Side-chain substitutions in a minibinder for a bleomycin resistance protein

The target was a bleomycin resistance protein from Bacteroidota, or possibly one domain of it. The site was a patch of beta sheet running from Ile29 to His33 and including Tyr42, Glu44, Lys51 and His53, with Arg34 and Phe35 in an adjoining loop.

Target sequence: MSQTIIPIFRIFDYPKAVEFYVNWLGFTIAWEHRFGENSPVYLEITKGDLKLHLSEHHSDATPGSKVLIDYPELESFHKELIAKNYHYMKPGFNEAFWGAWVVNVIDPFGNRLEFFQRIEKPVTP

Starting binder, 64 residues: SLRARIEKNLQSFVDWIASLGYEAEIISTKIKKDKKDRPYGQVHLRIRDSKGEVVVEGDNLRVN

A model of the two together, with the target as the first chain:
Amino acid sequence: MSQTIIPIFRIFDYPKAVEFYVNWLGFTIAWEHRFGENSPVYLEITKGDLKLHLSEHHSDATPGSKVLIDYPELESFHKELIAKNYHYMKPGFNEAFWGAWVVNVIDPFGNRLEFFQRIEKPVTP
Amino acid sequence: SLRARIEKNLQSFVDWIASLGYEAEIISTKIKKDKKDRPYGQVHLRIRDSKGEVVVEGDNLRVN
Repeated sequence: MSQTIIPIFRIFDYPKAVEFYVNWLGFTIAWEHRFGENSPVYLEITKGDLKLHLSEHHSDATPGSKVLIDYPELESFHKELIAKNYHYMKPGFNEAFWGAWVVNVIDPFGNRLEFFQRIEKPVTP
Repeated sequence: SLRARIEKNLQSFVDWIASLGYEAEIISTKIKKDKKDRPYGQVHLRIRDSKGEVVVEGDNLRVN
């Protein structure tokens, strides 16, 4: 039996969100919706099995929230992020005290994403 | 394919609207291209509340 969570992040600028989530992190926009031409946007972004919502509606979320994301082959993803030369940050690839590799990023609005991959111990006879 | 991807993402939107207690009706989908020549679906959408009243209608949904 499985259940899921879809985090909602507050955003303030659609082009900056696209630059961060789509052009840099490699998410794809599944859909986006506005009630009118100049209305706030609400959108779903995906990357593989990952699903997040981004909202310009002030009541949907408060900036400053953080998600932890279990992400396989994290070092390869980190190299990809560095190679893209995103203007505002160069995240590290670090070993966390709790036994995982981590990559931490902060979007232009203060929302935080920590990608992690647990460090597998060798099997000992 | 483009068509399969749009249908999957459109279903994801419809499911999300249903989870909020509304009903999304897809009237039509037109394939358009953005300024970078990338295809997307512009969707004419109707959303009804639990009483069947239309609360949103228009070309306000974009599906990739």

The binder's first helix laid Asn9, Ser12, Phe13 and Trp16 against the sheet, while its residues 60 to 64 ran alongside the target's Ile29 to Arg34, held by backbone hydrogen bonds. All structures and binding effects here were predicted by computation, and none was measured. Each variant was built on, and compared with, the best design up to that point, called the baseline.

Changing valine 56 to glutamate, in the binder's third strand, ranked far higher. Valine had rested against target Phe35. Glutamate kept that contact and added a hydrogen bond to target His33, suggesting that its length let it serve both an aromatic ring and a polar partner. Smaller shifts occurred around binder Asn60 and Leu61. This variant became the baseline.

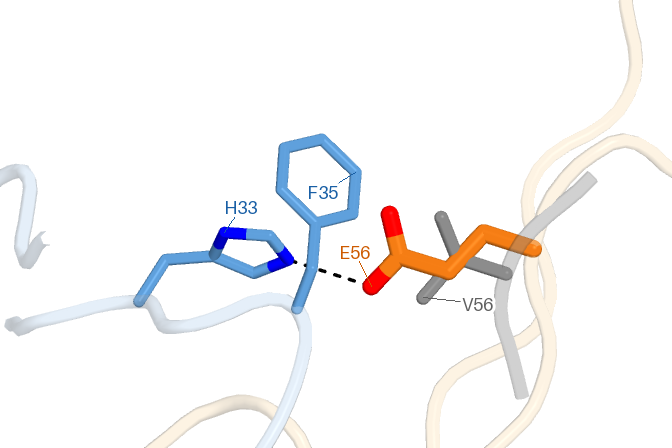
Valine 56 to glutamate beside target His33 and Phe35, with the old side chain gray, the new one orange and target residues blue. Throughout, dashed lines are the polar contacts of just the one model drawn; the description keeps to bonds found in a majority of the models.

For phenylalanine 13 to leucine, in the first helix, the predicted effect was strongly negative. The phenyl ring had lain against target Trp31 and His33, and with leucine the complex could not be modelled reliably. Leucine is hydrophobic too, so a flat aromatic face was probably what this spot needed.

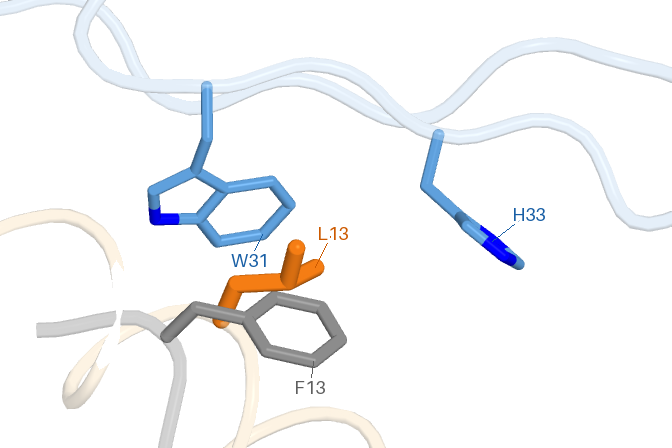
Phenylalanine 13 to leucine, with target Trp31 and His33.

Leucine 61 to aspartate, in the fourth strand, ranked far lower. Aspartate gave up leucine's contact with target Trp31 and instead hydrogen bonded to target His33 and the Arg34 backbone. Meanwhile binder Glu56 lost its bond to His33, and binder Asn60 its backbone bond to Arg34. The new polar contacts apparently came at the expense of better ones.

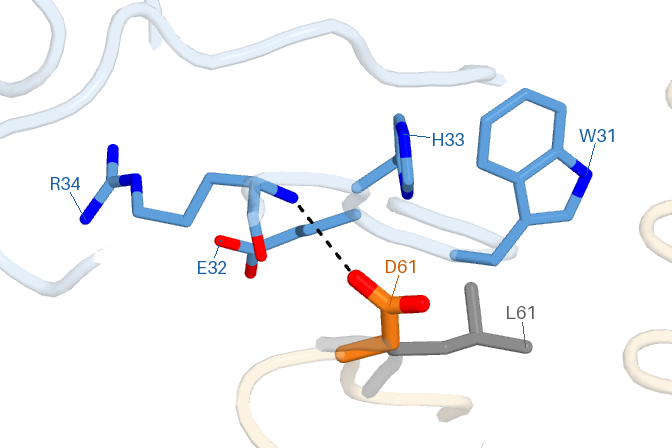
Leucine 61 to aspartate, with target Trp31, Glu32, His33 and Arg34.

The ranking hardly moved when asparagine 9 was changed to serine. This helix residue still sat against target Ala30 and now also hydrogen bonded to its backbone. The extra bond brought no evident gain, and asparagine stayed.

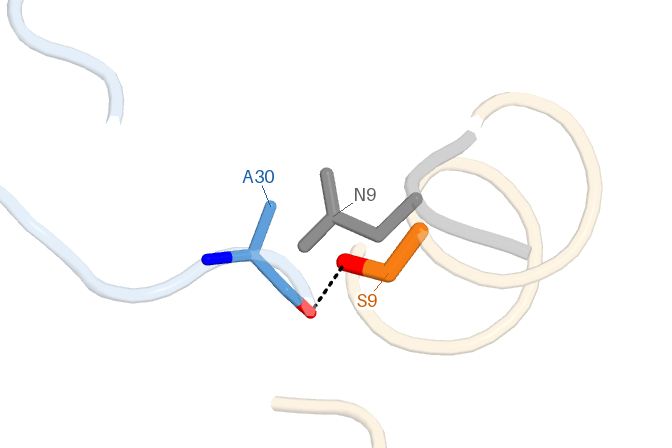
Asparagine 9 to serine, with target Ala30.

Leucine 45 to glutamate, in the second strand, had a negative predicted effect. Both side chains only grazed target His33. Binder Asn60 and Leu61 gained contact with that histidine, while binder Asn64 lost a hydrogen bond to the target's Ile29 backbone. These mixed changes offered no clear explanation.

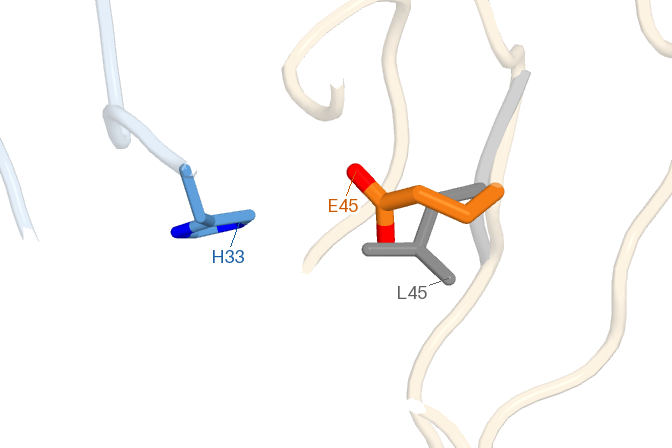
Leucine 45 to glutamate, with target His33.

With phenylalanine 13 changed to tyrosine, the design ranked higher. The ring still lay against target Trp31 and His33, and binder Asn60 and Leu61 also closed in on His33. Tyrosine preserved the aromatic face, but its hydroxyl showed no hydrogen bond to the target, so the source of the gain was uncertain. Tyr13 joined Glu56 in the baseline.

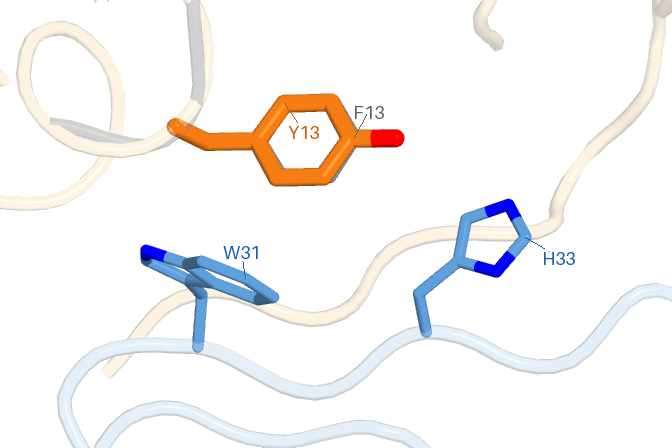
Phenylalanine 13 to tyrosine, with target Trp31 and His33.

Alanine 18 to lysine had an essentially neutral predicted effect. Neither residue at this helix position made lasting contact with the target, which probably explains the tolerance. The baseline was unchanged.

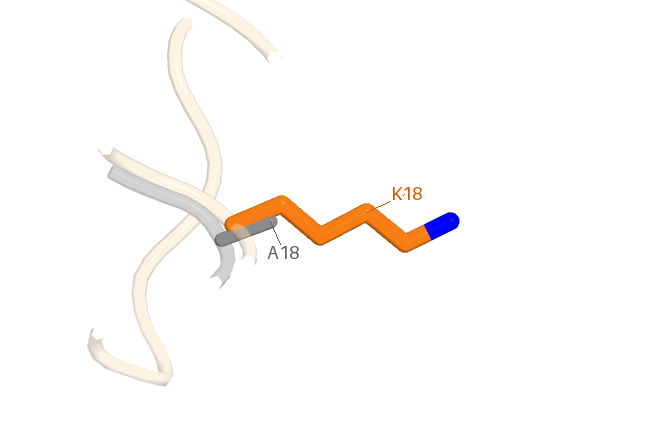
Alanine 18 to lysine, with no target residue near enough to draw.

Replacing serine 12 with glutamine ranked far lower. From the helix, serine had hydrogen bonded to target Glu44 and Lys51, whereas glutamine merely brushed those residues, Ala30 and Trp31. Binder Tyr13 also lost contact with target His33, and binder Asn64 lost its bond to the target's Ile29 backbone. The longer side chain probably could not fit where the short hydroxyl had.

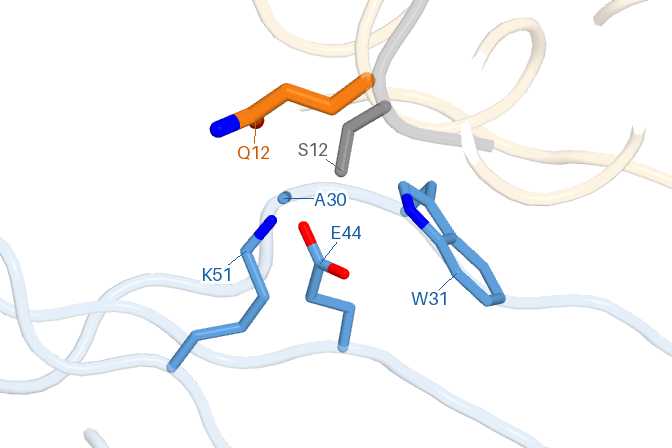
Serine 12 to glutamine, with target Ala30, Trp31, Glu44 and Lys51.

Together, asparagine 9 to glycine, leucine 45 to lysine and leucine 61 to asparagine had a strongly negative predicted effect. Gly9 scarcely reached target Ala30, Lys45 made no steady contact, and Asn61 lost leucine's packing on target Trp31 and His33. The helix formed new hydrogen bonds to those two residues, but binder Glu56 lost its bond to His33. No single substitution could be blamed.

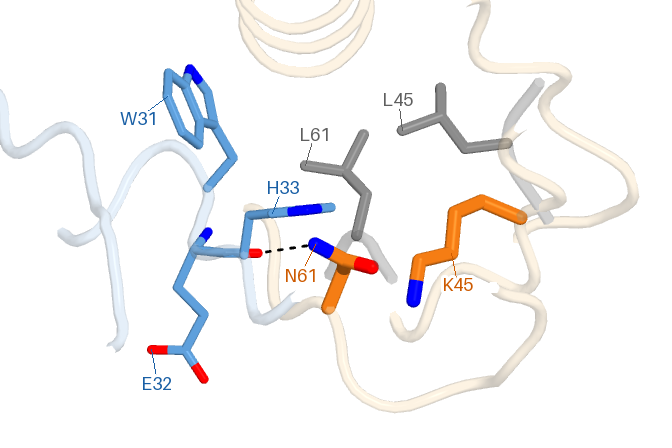
Leucine 61 to asparagine and leucine 45 to lysine, with target Trp31, Glu32 and His33.

Arginine 5 to asparagine ranked level with the baseline and was not kept. Neither side chain, early in the helix, engaged the target consistently. Binder Trp16 picked up a contact with target Ile6, without apparent benefit.

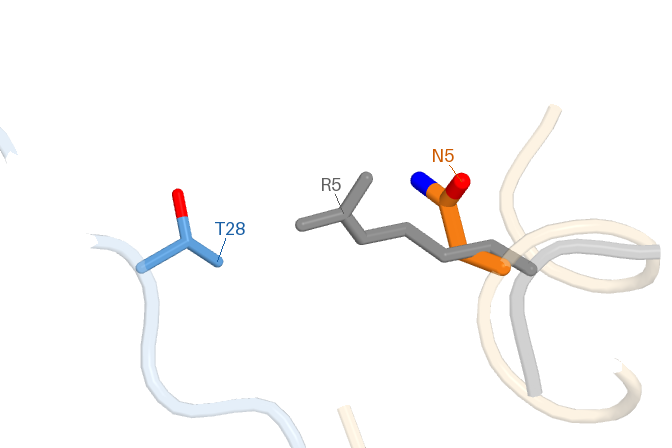
Arginine 5 to asparagine, with target Thr28.

The predicted effect of asparagine 60 to aspartate was strongly negative. This loop residue had nestled against target His33, Arg34 and Phe35. Aspartate held on only to Arg34, including the backbone bond, and binder Glu56 again lost its bond to His33. Since the two side chains are nearly the same shape, charge was the likely problem, perhaps through repulsion of Glu56.

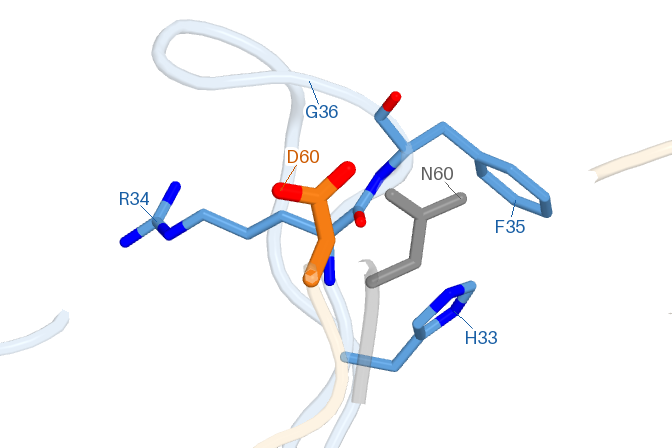
Asparagine 60 to aspartate, with target His33, Arg34, Phe35 and Gly36.

Asparagine 9 to leucine ranked much lower. Leucine still touched target Ala30, but binder Ser12 lost its bond to target Glu44, and binder Tyr13 and Leu61 came away from target His33. A salt bridge from binder Arg62 to target Glu32 did not compensate. Given that serine was tolerated, a bulkier nonpolar group may have displaced the helix.

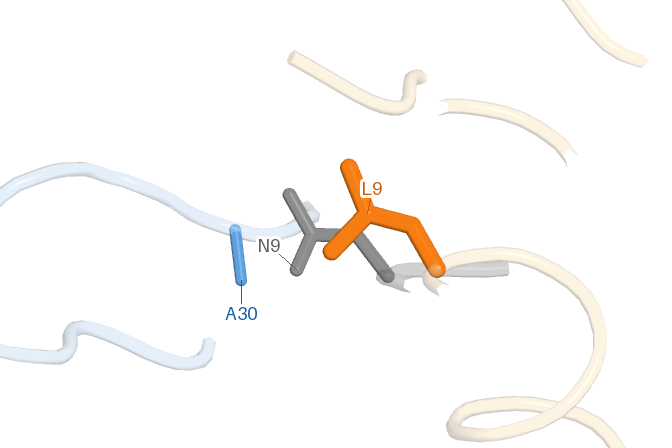
Asparagine 9 to leucine, with target Ala30.

Changing arginine 5 to aspartate left the ranking about where it was. The position still had no stable contact with the target, and even reversing its charge seemed not to matter. Arginine was retained.

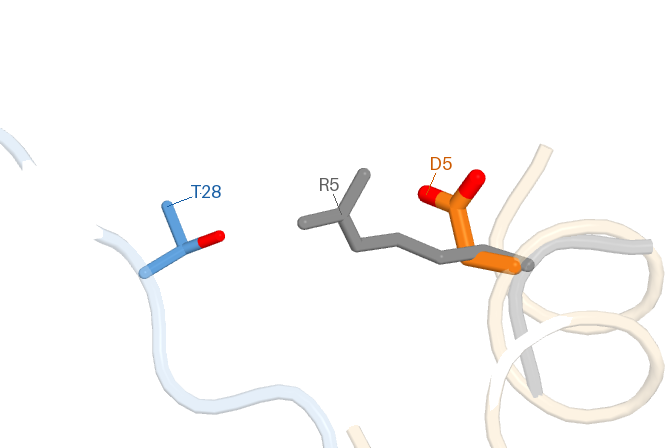
Arginine 5 to aspartate, with target Thr28.

A variant combining glutamate 56 to aspartate, asparagine 60 to histidine and arginine 62 to glycine ranked far lower. No trustworthy binding arrangement emerged, so new contacts could not be assessed. The original residues had together engaged target Glu32 through Phe35. A shorter acid, a bulkier ring or a flexible glycine in the paired strand might each have disturbed that grip.

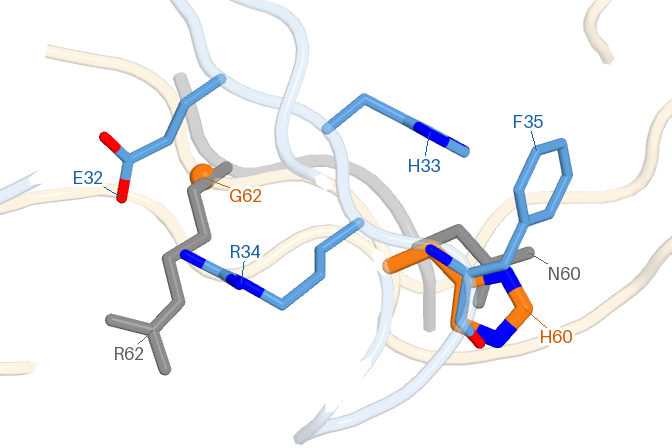
Asparagine 60 to histidine and arginine 62 to glycine, with target Glu32, His33, Arg34 and Phe35.

For tryptophan 16 to phenylalanine, alanine 18 to lysine and arginine 62 to lysine together, the predicted effect was positive. The smaller ring of Phe16 kept tryptophan's contacts with target Trp31, Tyr42 and His53. Lys62 preserved the backbone bond to target Glu32 and also packed against it, while Lys18 stayed clear of the target. Lys18 alone had been neutral, pointing to position 16 or 62, but their contributions were not separated. All three entered the baseline.

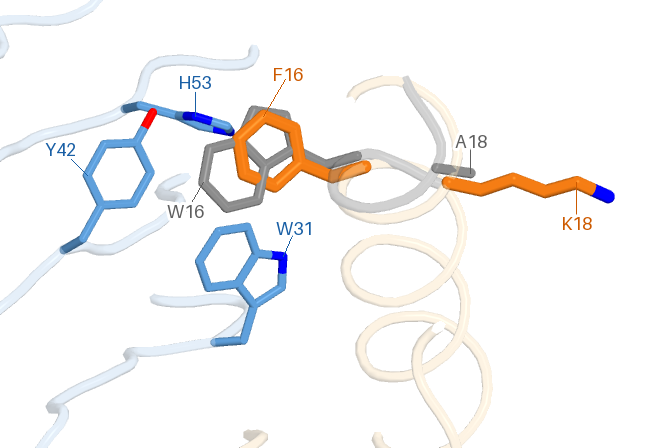
Tryptophan 16 to phenylalanine and alanine 18 to lysine, with target Trp31, Tyr42 and His53.

Tyrosine 13 to tryptophan, asparagine 60 to tyrosine and lysine 62 to arginine jointly ranked far lower. Arg62 matched lysine's contacts with target Glu32. Trp13 kept target Trp31 and Tyr60 kept target Arg34 and Phe35, but both lost target His33. The larger rings may have fitted poorly around that histidine, though neither was tested alone.

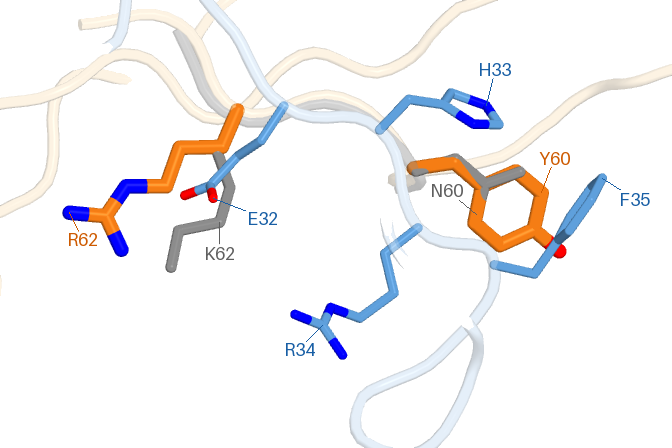
Asparagine 60 to tyrosine and lysine 62 to arginine, with target Glu32, His33, Arg34 and Phe35.

On its own, asparagine 60 to leucine ranked lower. The backbone bond to target Arg34 and the contact with target Phe35 survived, but packing on His33 and Arg34 did not. Taken with the aspartate result, this suggested that the loop preferred a side chain both polar and uncharged.

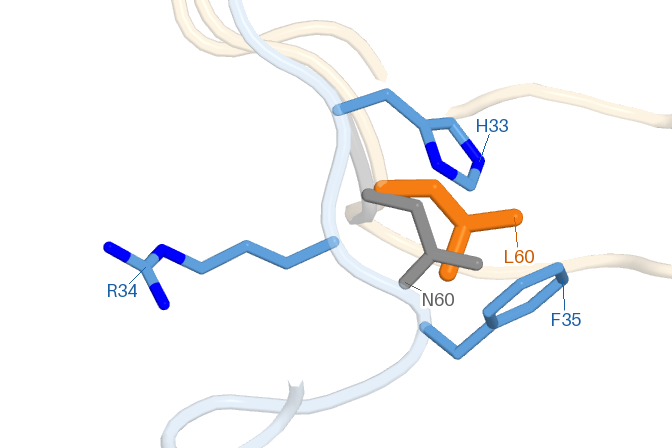
Asparagine 60 to leucine, with target His33, Arg34 and Phe35.

Combining tyrosine 13 to asparagine, asparagine 60 to valine and asparagine 64 to valine had a strongly negative predicted effect. Asn13 touched target Trp31 but no longer His33, while Val60 kept its predecessor's contacts. At the binder's tail, Val64 traded a hydrogen bond to the target's Ile29 backbone for packing on that residue. Losing the ring at 13 was a plausible cause, but was not isolated here.

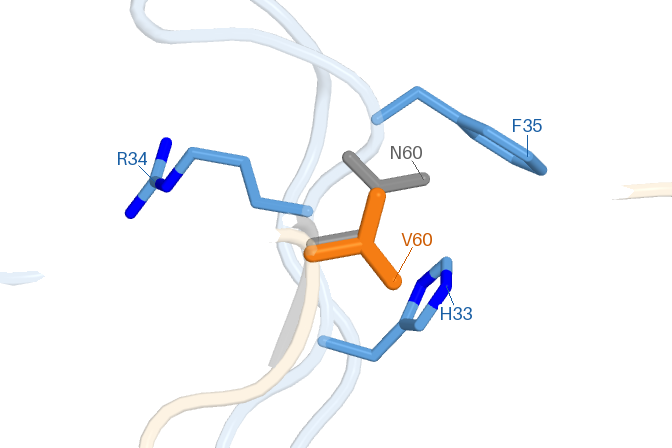
Asparagine 60 to valine, with target His33, Arg34 and Phe35.

The best design overall carried Tyr13, Phe16, Lys18, Glu56 and Lys62. It ranked far higher than the starting binder, and its interface was predicted with confidence.

Final binder: SLRARIEKNLQSYVDFIKSLGYEAEIISTKIKKDKKDRPYGQVHLRIRDSKGEVVEEGDNLKVN

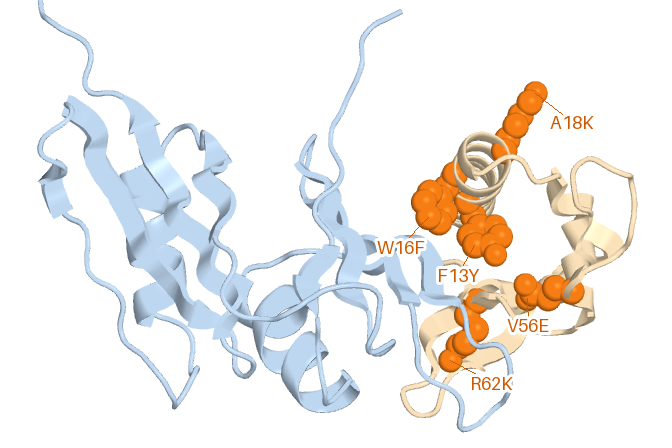
The final complex, with the target pale blue, the binder pale orange and side chains that differ from the start as orange spheres.

On the binder's helix, the predictions favored aromatic rings over the target's Trp31: tyrosine at 13, also touching His33, and phenylalanine at 16, reaching Tyr42 and His53, although the latter was tested only in combination. They favored a small serine at 12 to bond with target Glu44, and asparagine or serine at 9 against target Ala30. Binder positions 5 and 18 tolerated the changes tried.

Around the target's His33, the predictions favored glutamate at 56 for a hydrogen bond, neutral asparagine at 60 and hydrophobic leucine at 61, with binder residues 60, 62 and 64 maintaining backbone bonds to target Arg34, Glu32 and Ala30. They argued against extra bulk at 9 or 12, losing the ring at 13, leucine at 60, and acidic side chains at 45, 60 or 61.